An arginine projecting from a helix stands out in this binding site, an otherwise largely nonpolar patch on a nucleotidyltransferase family protein from an unclassified Verrucomicrobium. The binder is a 112-residue nanobody, numbered sequentially along its chain. All structures are computed, and every change in binding is a model's assessment of the interface rather than a measurement.

Target sequence: MPSPAMPTTAILLLAAGSSSRLGRPKQLLPYGQGTLLRHAAQTAIAAALGPVIVVLGSSAPECRETLLDLPVKLVTNPRWQEGMGTSLACGMQSVSEADHKAVIIMLCDQPAVTAAMLRALVQHQHQQSHLHGAGCSMVVSRHDENGTLGPPVLFAAQHFPQLRLLQGHEGARALFRQQPPAELGYLPCPEAAFDIDTEQDVAALAHR

Starting nanobody: EVQLVESGGGLVQAGGSLRLSCVASGIISSLNAMAWYRQPPGNERDWVATIFGTNIDYADSVKGRFTVSRDNAKNTLYLQMNSLEPEDTATYYCWDIKREIWGQGTLVTVSS

The two are predicted to dock like this:
């Protein structure tokens, strides 16, 4: 009997931004056998947690070309210039409380994040829920020993309505900053601290 | 409509081998992105392996003992399980990632 208790966790890969500090599309930077964006999509697929939804915006036609053969859903946010909140909201239109128990928000500019780390977010959320009954409805990555928090972030389905309403420059941080610290799950993920914003970061990418 | 049917499970002694099959039926063009999961008795499901294009990833607990392969002509995904241990006892499921389709599962019991 296929189990309704085996609902999936969707992965929302944000790739709509213009990379203003770098001056060229970071999504299209060479990495491995393809691009930074393609690598992030392949990581999400390899996690095998659920559907992978990629939100495009700036340079969408070029980005789409790098993903055509991958088992992902591509959505284009026409309002990407208004800020990340609109891209999150756009992608969340493909995520349903009926089909998905959680969503992971993932960025394309964190190439050291692995499929195992994405799976660990789900495992951590399940483990905390069993220990506390009420559980944690959000699991955030801790990027360093100074307590920097950010993506990848898991949100349980109860938060989907709020994610759909994000606007402007609001990001996933807007939701998890509002939670009492005792209600957040934290997963060490120092690999997520390496992100690509400048030409110096691009140079560092070549040594990885 | 696509359905996945696993087979090849059964009772095997520790150290033995089994080959599981997952046959896709219906209108399907390829098994491009698939995964194997297992659910030990009384436990939550665990990820076993993912195959996607030419890339194959394995859980640490099965790496070196299990091998995934695919025959697109037969619309069949395989899991070759060698050096089986009692902790490999579980119902094994195949999962079509893009279509979000689970198979019905096939039970593997490894006796000591």
């Amino acid at each position: 009997m296929p189990s309704p208790a085996m609902p999936t966790t969707a992965i929302l890969l944000l790739a709509a931004g213009s990379s203003s500090r770098l001056g060229r599309p970071k999504q299209l930077l060479p990495y491995g056998q393809g691009t930074l964006l393609r690598h992030a999509a392949q990581t999400a697929i390899a996690a095998a947690l659920g559907p992978v939804i990629v939100v495009l915006g700036s340079s969408a036609p070029e980005c789409r070309e790098t993903l055509l053969d991958l088992p992902v859903k591509l959505v284009t946010n026409p309002r990407w210039q208004e800020g990340m909140g609109t891209s999150l909201a756009c992608g969340m239109q493909s995520v349903s409380e009926a089909d998905h128990k959680a969503v992971i928000i993932m960025l394309c500019d964190q190439p050291a994040v692995t499929a195992a780390m994405l799976r660990a977010l789900v495992q951590h959320q399940h483990q905390q829920s069993h220990l506390h009954g009420a559980g944690c409805s959000m699991v955030v990555s801790r990027h360093d020993e100074n307590g920097t928090l950010g993506p990848p972030v898991l949100f349980a389905a109860q938060h989907f309505p709020q994610l759909r309403l994000l606007q402007g420059h609001e990001g996933a941080r807007a939701l998890f900053r509002q939670q009492p610290p005792a209600e957040l799950g934290y997963l060490p993920c120092p690999e997520a601290a390496f992100d690509i914003d400048t030409e110096q970061d691009v140079a560092a990418l070549a040594h990885r | 409509e696509v359905q996945l049917v696993e087979s090849g499970g059964g009772l095997v002694q520790a150290g033995g081998s089994l080959r599981l099959s997952c046959v896709a039926s219906g209108i399907i063009s390829s098994l491009n992105a698939m995964a194997w999961y297992r659910q030990p008795p009384g436990n939550e499901r665990d990820w076993v392996a993912t195959i996607f294009g030419t890339n194959i990833d394995y859980a640490d607990s099965v790496k070196g003992r299990f091998t995934v392969s695919r025959d697109n002509a037969k619309n069949t995904l395989y899991l070759q399980m060698n050096s089986l241990e009692p902790e490999d006892t579980a119902t094994y499921y195949c999962w079509d990632i893009k279509r979000e389709i689970w198979g019905q599962g096939t039970l593997v019991t490894v006796s000591s």

The arginine, target R119, initially lies against binder W47. CDR2 covers the target helix bearing Q42, I45 and A46, while CDR3 reaches target T8 and the loop residues A48, P51 and P71. Each mutant is built on and compared with the baseline, the best design up to that point.

F52->H/T54->S/I97->Q in the binder is expected to raise affinity greatly. In CDR2, H52 keeps the phenylalanine's contacts with target Q42 and I45 and trades L70 and P71 for A46; position 54 has no steady contact before or after. In CDR3, Q97 exchanges packing on target A48 for a hydrogen bond to the P71 backbone. The pose shifts, bringing binder A33, E44 and W102 to target I45, H126 and S3, respectively, while binder T50 loses its hydrogen bond to A46. No single substitution can be credited, and all three enter the baseline.

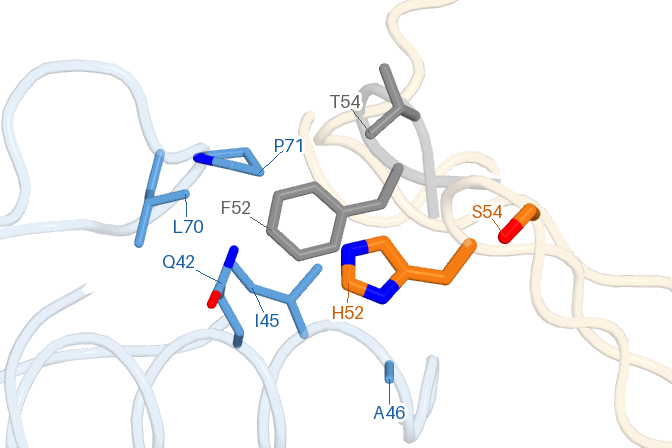
F52->H and T54->S near target Q42, I45, A46, L70 and P71, with old side chains gray, new ones orange and target residues blue. Here and below, any dashes link polar atoms that lie close in one sampled model; the text counts only contacts that most of the models share.

N32->R/D57->H/W95->Q is predicted to be strongly unfavorable for binding, and the mutant cannot be placed reliably. In the baseline, CDR1 N32 grazes target I45 and P71, CDR2 D57 forms a salt bridge with R119, and CDR3 W95 rests on T8, A48 and G50. Removing both an acid and a large ring could be costly, but their effects are not separable here.

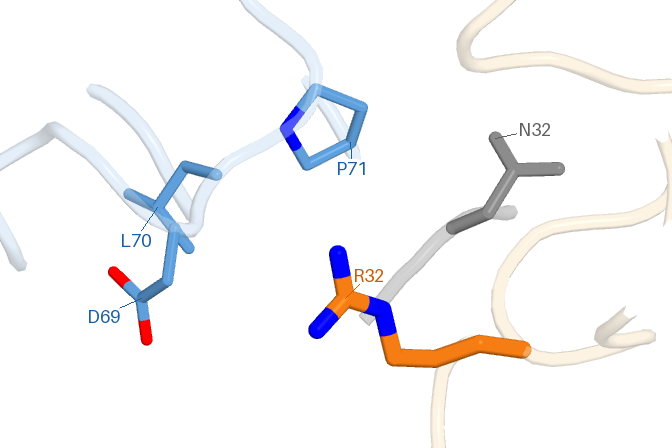
N32->R overlaid on the baseline pose, beside target D69, L70 and P71.

The W95->M mutant seems, in the model, to bind far less strongly than the baseline, with no dependable pose. Methionine, like the earlier glutamine, is narrow and flexible, and probably cannot replace the broad indole over target T8, A48 and G50.

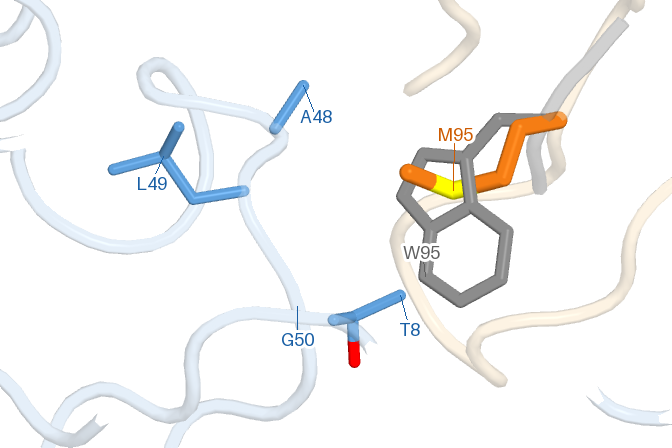
W95->M overlaid on the baseline pose, with target T8, A48, L49 and G50.

N32->G/A33->E/A35->W in CDR1 is expected to lower affinity sharply, and the binding mode becomes uncertain. Binder A33 ordinarily sits against target I45, and A35 just reaches A48. A charge and a bulky ring may fit this nonpolar surface poorly, although the glycine could also contribute.

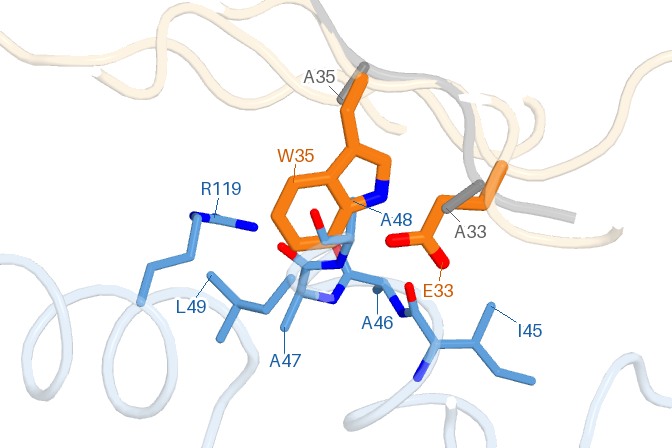
A33->E and A35->W overlaid on the baseline pose, near target I45 to L49 and R119.

N32->L is computed to be highly unfavorable for binding. Leucine makes firmer contact with target P71 than asparagine does, but the pose shifts. Binder A33 moves from I45 to P71, Q97 meets I45 and hydrogen bonds to its backbone, and binder L31 and E44 lose target D69 and H126. The local gain apparently does not offset this rearrangement.

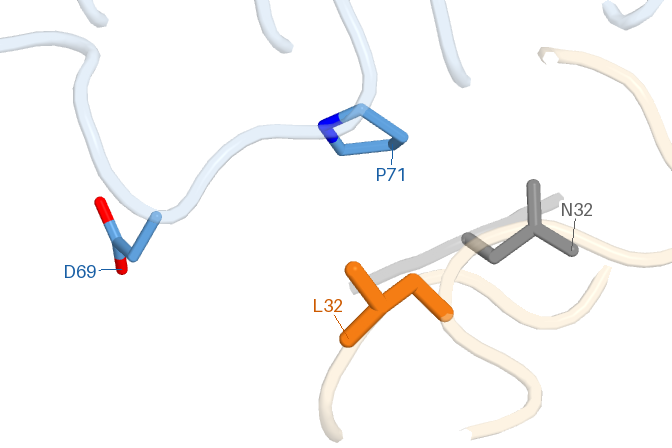
N32->L beside target D69 and P71.

The A33->M mutant appears to bind much more weakly than the baseline, and the prediction settles on no clear complex. Methionine preserves nonpolar character, which suggests that the space against target I45 accommodates little more than a methyl group.

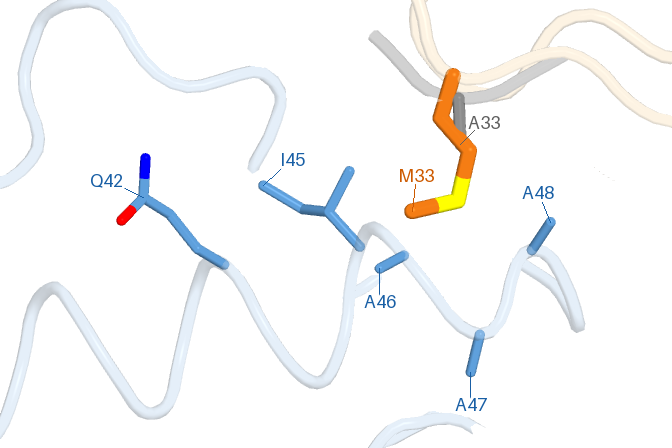
A33->M overlaid on the baseline pose, with target Q42 and I45 to A48.

N32->D is expected to lower affinity. Aspartate settles against target P71, with the same contact changes elsewhere as leucine, including the loss of binder L31 from D69. Since acidic and nonpolar replacements both shift the pose, asparagine may help position CDR1 despite its marginal contact.

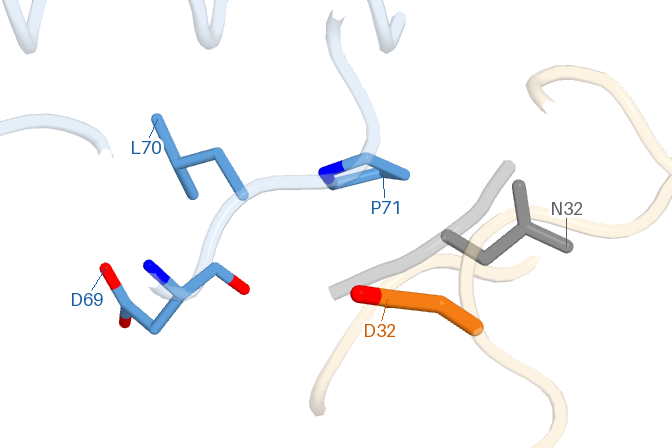
N32->D beside target D69, L70 and P71.

L31->I/D57->N/E100->V is predicted to be very unfavorable for binding, leaving the orientation unresolved. The original residues contact target D69, R119 and P51, respectively. Asparagine lacks the charge needed for the salt bridge, a plausible cause, though either β-branched substitution may share responsibility.

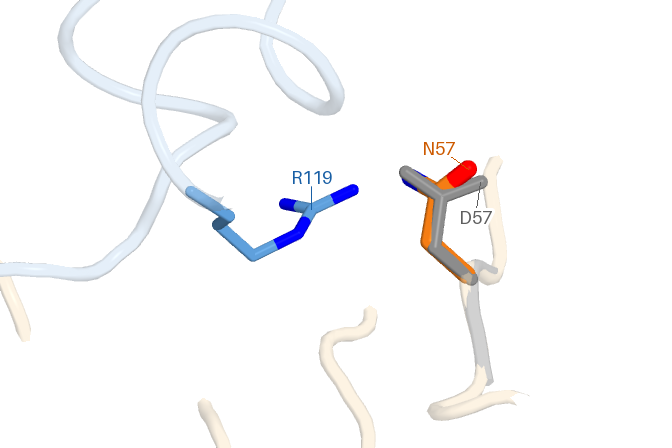
D57->N overlaid on the baseline pose, opposite target R119.

The D57->M mutant seems to bind far less strongly than the baseline in the calculation, which yields no trustworthy pose. This substitution isolates position 57 and supports the inference that target R119 needs a negatively charged partner.

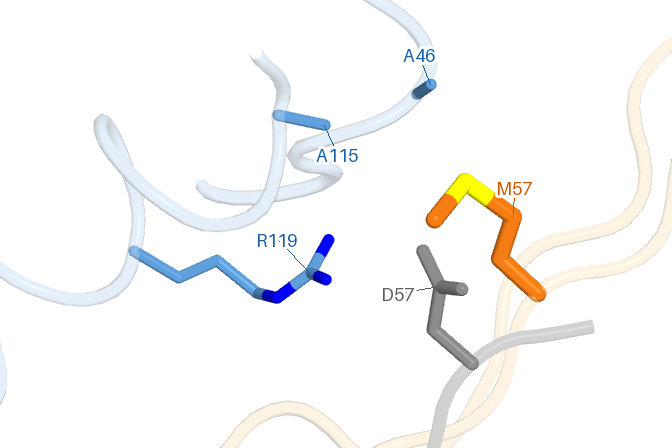
D57->M with target A46, A115 and R119.

A35->Y is expected to reduce affinity substantially, and no convincing complex emerges. Binder A35 only brushes target A48, but that need not mean there is room to fill. Tyrosine, like tryptophan before it, probably crowds the interface or neighboring binder residues.

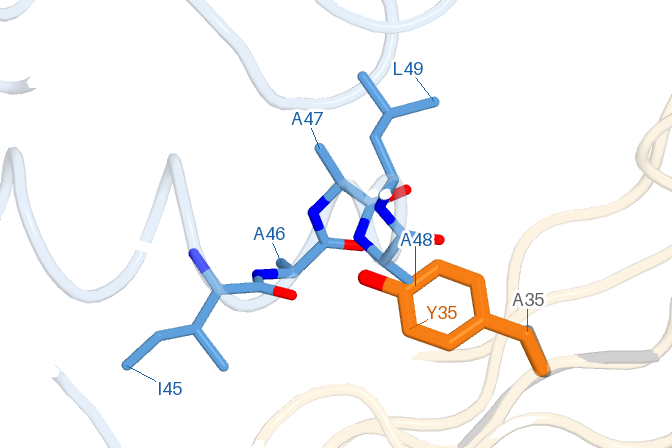
A35->Y overlaid on the baseline pose, near target I45 to L49.

A33->V is modelled as strongly unfavorable for binding, again without a well-defined pose. Even this modest enlargement is poorly tolerated, consistent with a tight fit between binder A33 and target I45.

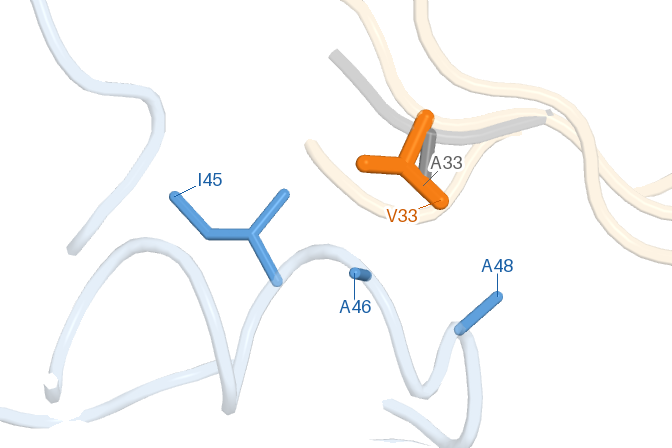
A33->V overlaid on the baseline pose, with target I45, A46 and A48.

The K98->V mutant, altered in CDR3, is predicted to bind much less strongly than the baseline. Valine retains the lysine's contact with target P71, so the local packing does not explain the result. Elsewhere the contacts change as they do with N32->L: binder A33 moves to P71, Q97 engages I45, and target D69 and H126 are released.

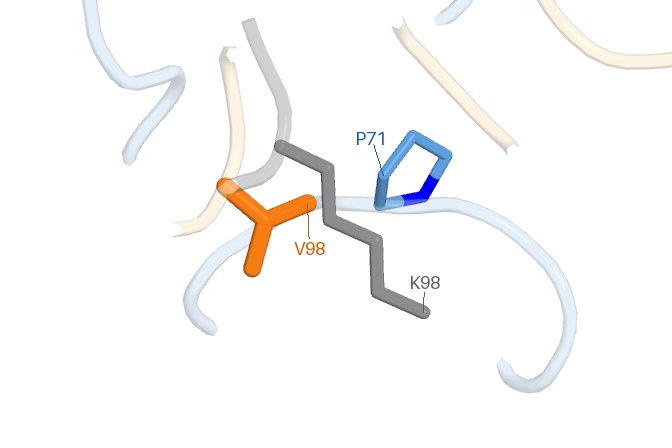
K98->V against target P71.

L31->K/A33->P/D57->S is expected to lower affinity severely, and the nanobody's placement is uncertain. Lysine might in principle pair with target D69, where leucine lies. However, proline constrains the backbone next to target I45 and serine gives up the salt bridge to R119, so lysine cannot be judged separately.

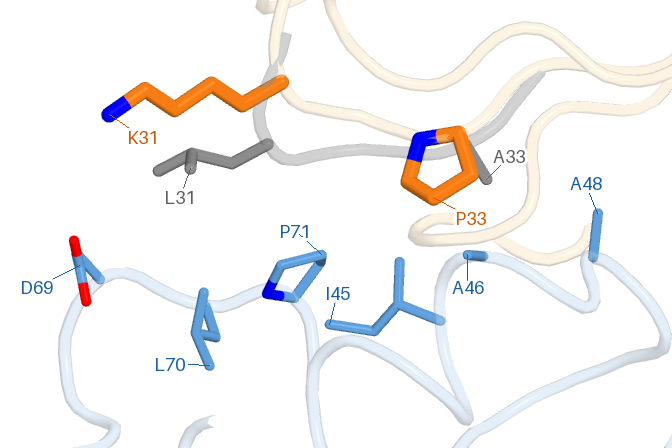
L31->K and A33->P overlaid on the baseline pose, near target I45, A46, A48 and D69 to P71.

E100->Q in CDR3 is predicted to be favorable for binding. Glutamine keeps the contact with target P51 and extends it to G50, and a neutral amide may be easier to bury against this uncharged loop than a carboxylate. The gain comes although binder E44 leaves target H126, W95 leaves G50, and Q97 loses its hydrogen bond to P71. The substitution joins the baseline.

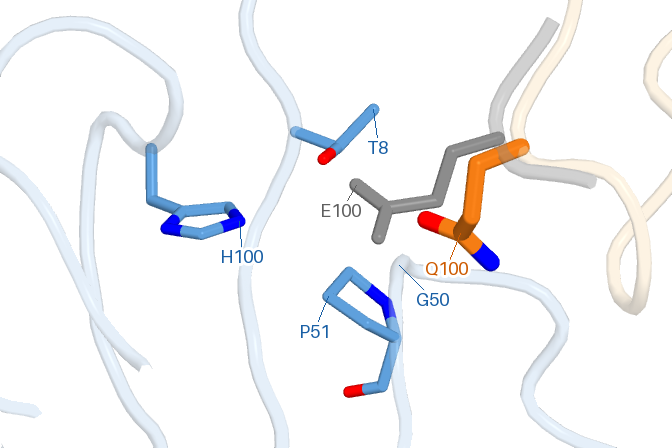
E100->Q with target T8, G50, P51 and H100.

The H52->Y mutant seems, by the model's estimate, to bind more strongly than the updated baseline. Tyrosine preserves the histidine's packing on target Q42, I45 and A46 and adds a hydrogen bond to Q42. An aromatic ring with a polar tip plausibly suits a helix face that combines nonpolar side chains with an amide. This substitution is also retained.

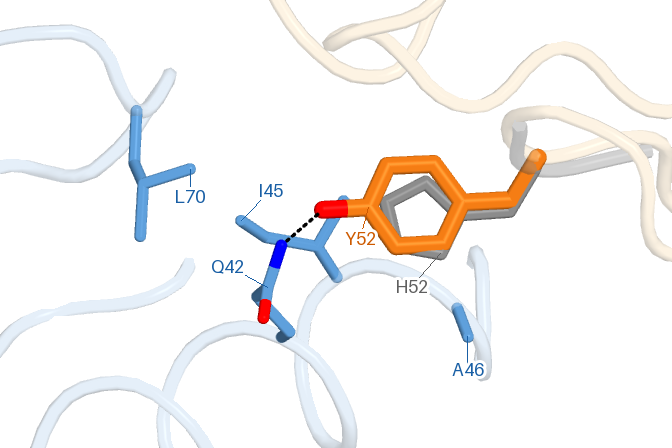
H52->Y against target Q42, I45, A46 and L70.

The best design overall carries F52->Y/T54->S/I97->Q/E100->Q. Its interface is modelled with confidence, and its predicted binding is far stronger than that of the starting nanobody.

Final nanobody: EVQLVESGGGLVQAGGSLRLSCVASGIISSLNAMAWYRQPPGNERDWVATIYGSNIDYADSVKGRFTVSRDNAKNTLYLQMNSLEPEDTATYYCWDQKRQIWGQGTLVTVSS

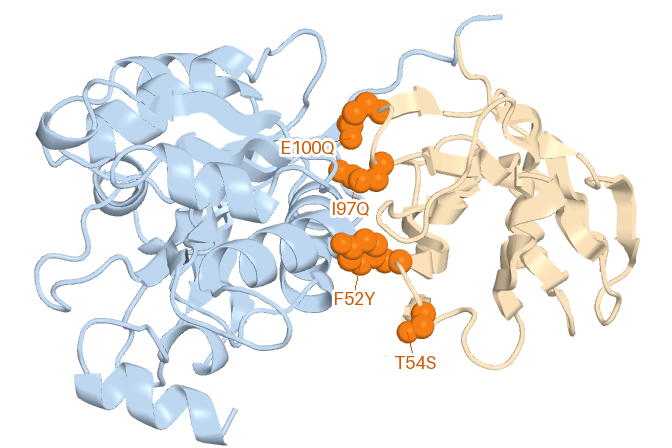
The final complex, with the target pale blue, the binder pale orange and side chains that differ from the start as orange spheres.

For this target, the predictions favor an acid at binder position 57 to pair with R119, tryptophan at 95 over T8 and A48, and tyrosine at 52 along the Q42 helix. Beside the target's G50 and P51, they favor neutral glutamine over glutamate at 100. Glutamine at 97 hydrogen bonds to the G50 backbone in the final model, though its contribution is never isolated. The framework completes the interface, with binder Y37 bonding to the A48 backbone, Q3 to the M1 backbone, W47 lying against R119, and R45 and W102 covering M6.

Near target I45, A48 and P71, the predictions favor keeping binder A33 and A35 small and leaving N32 and K98 in place. They argue against enlarging either alanine, removing the charge at 57, shrinking the ring at 95, or introducing aliphatic side chains at 32 or 98 merely because a proline lies nearby.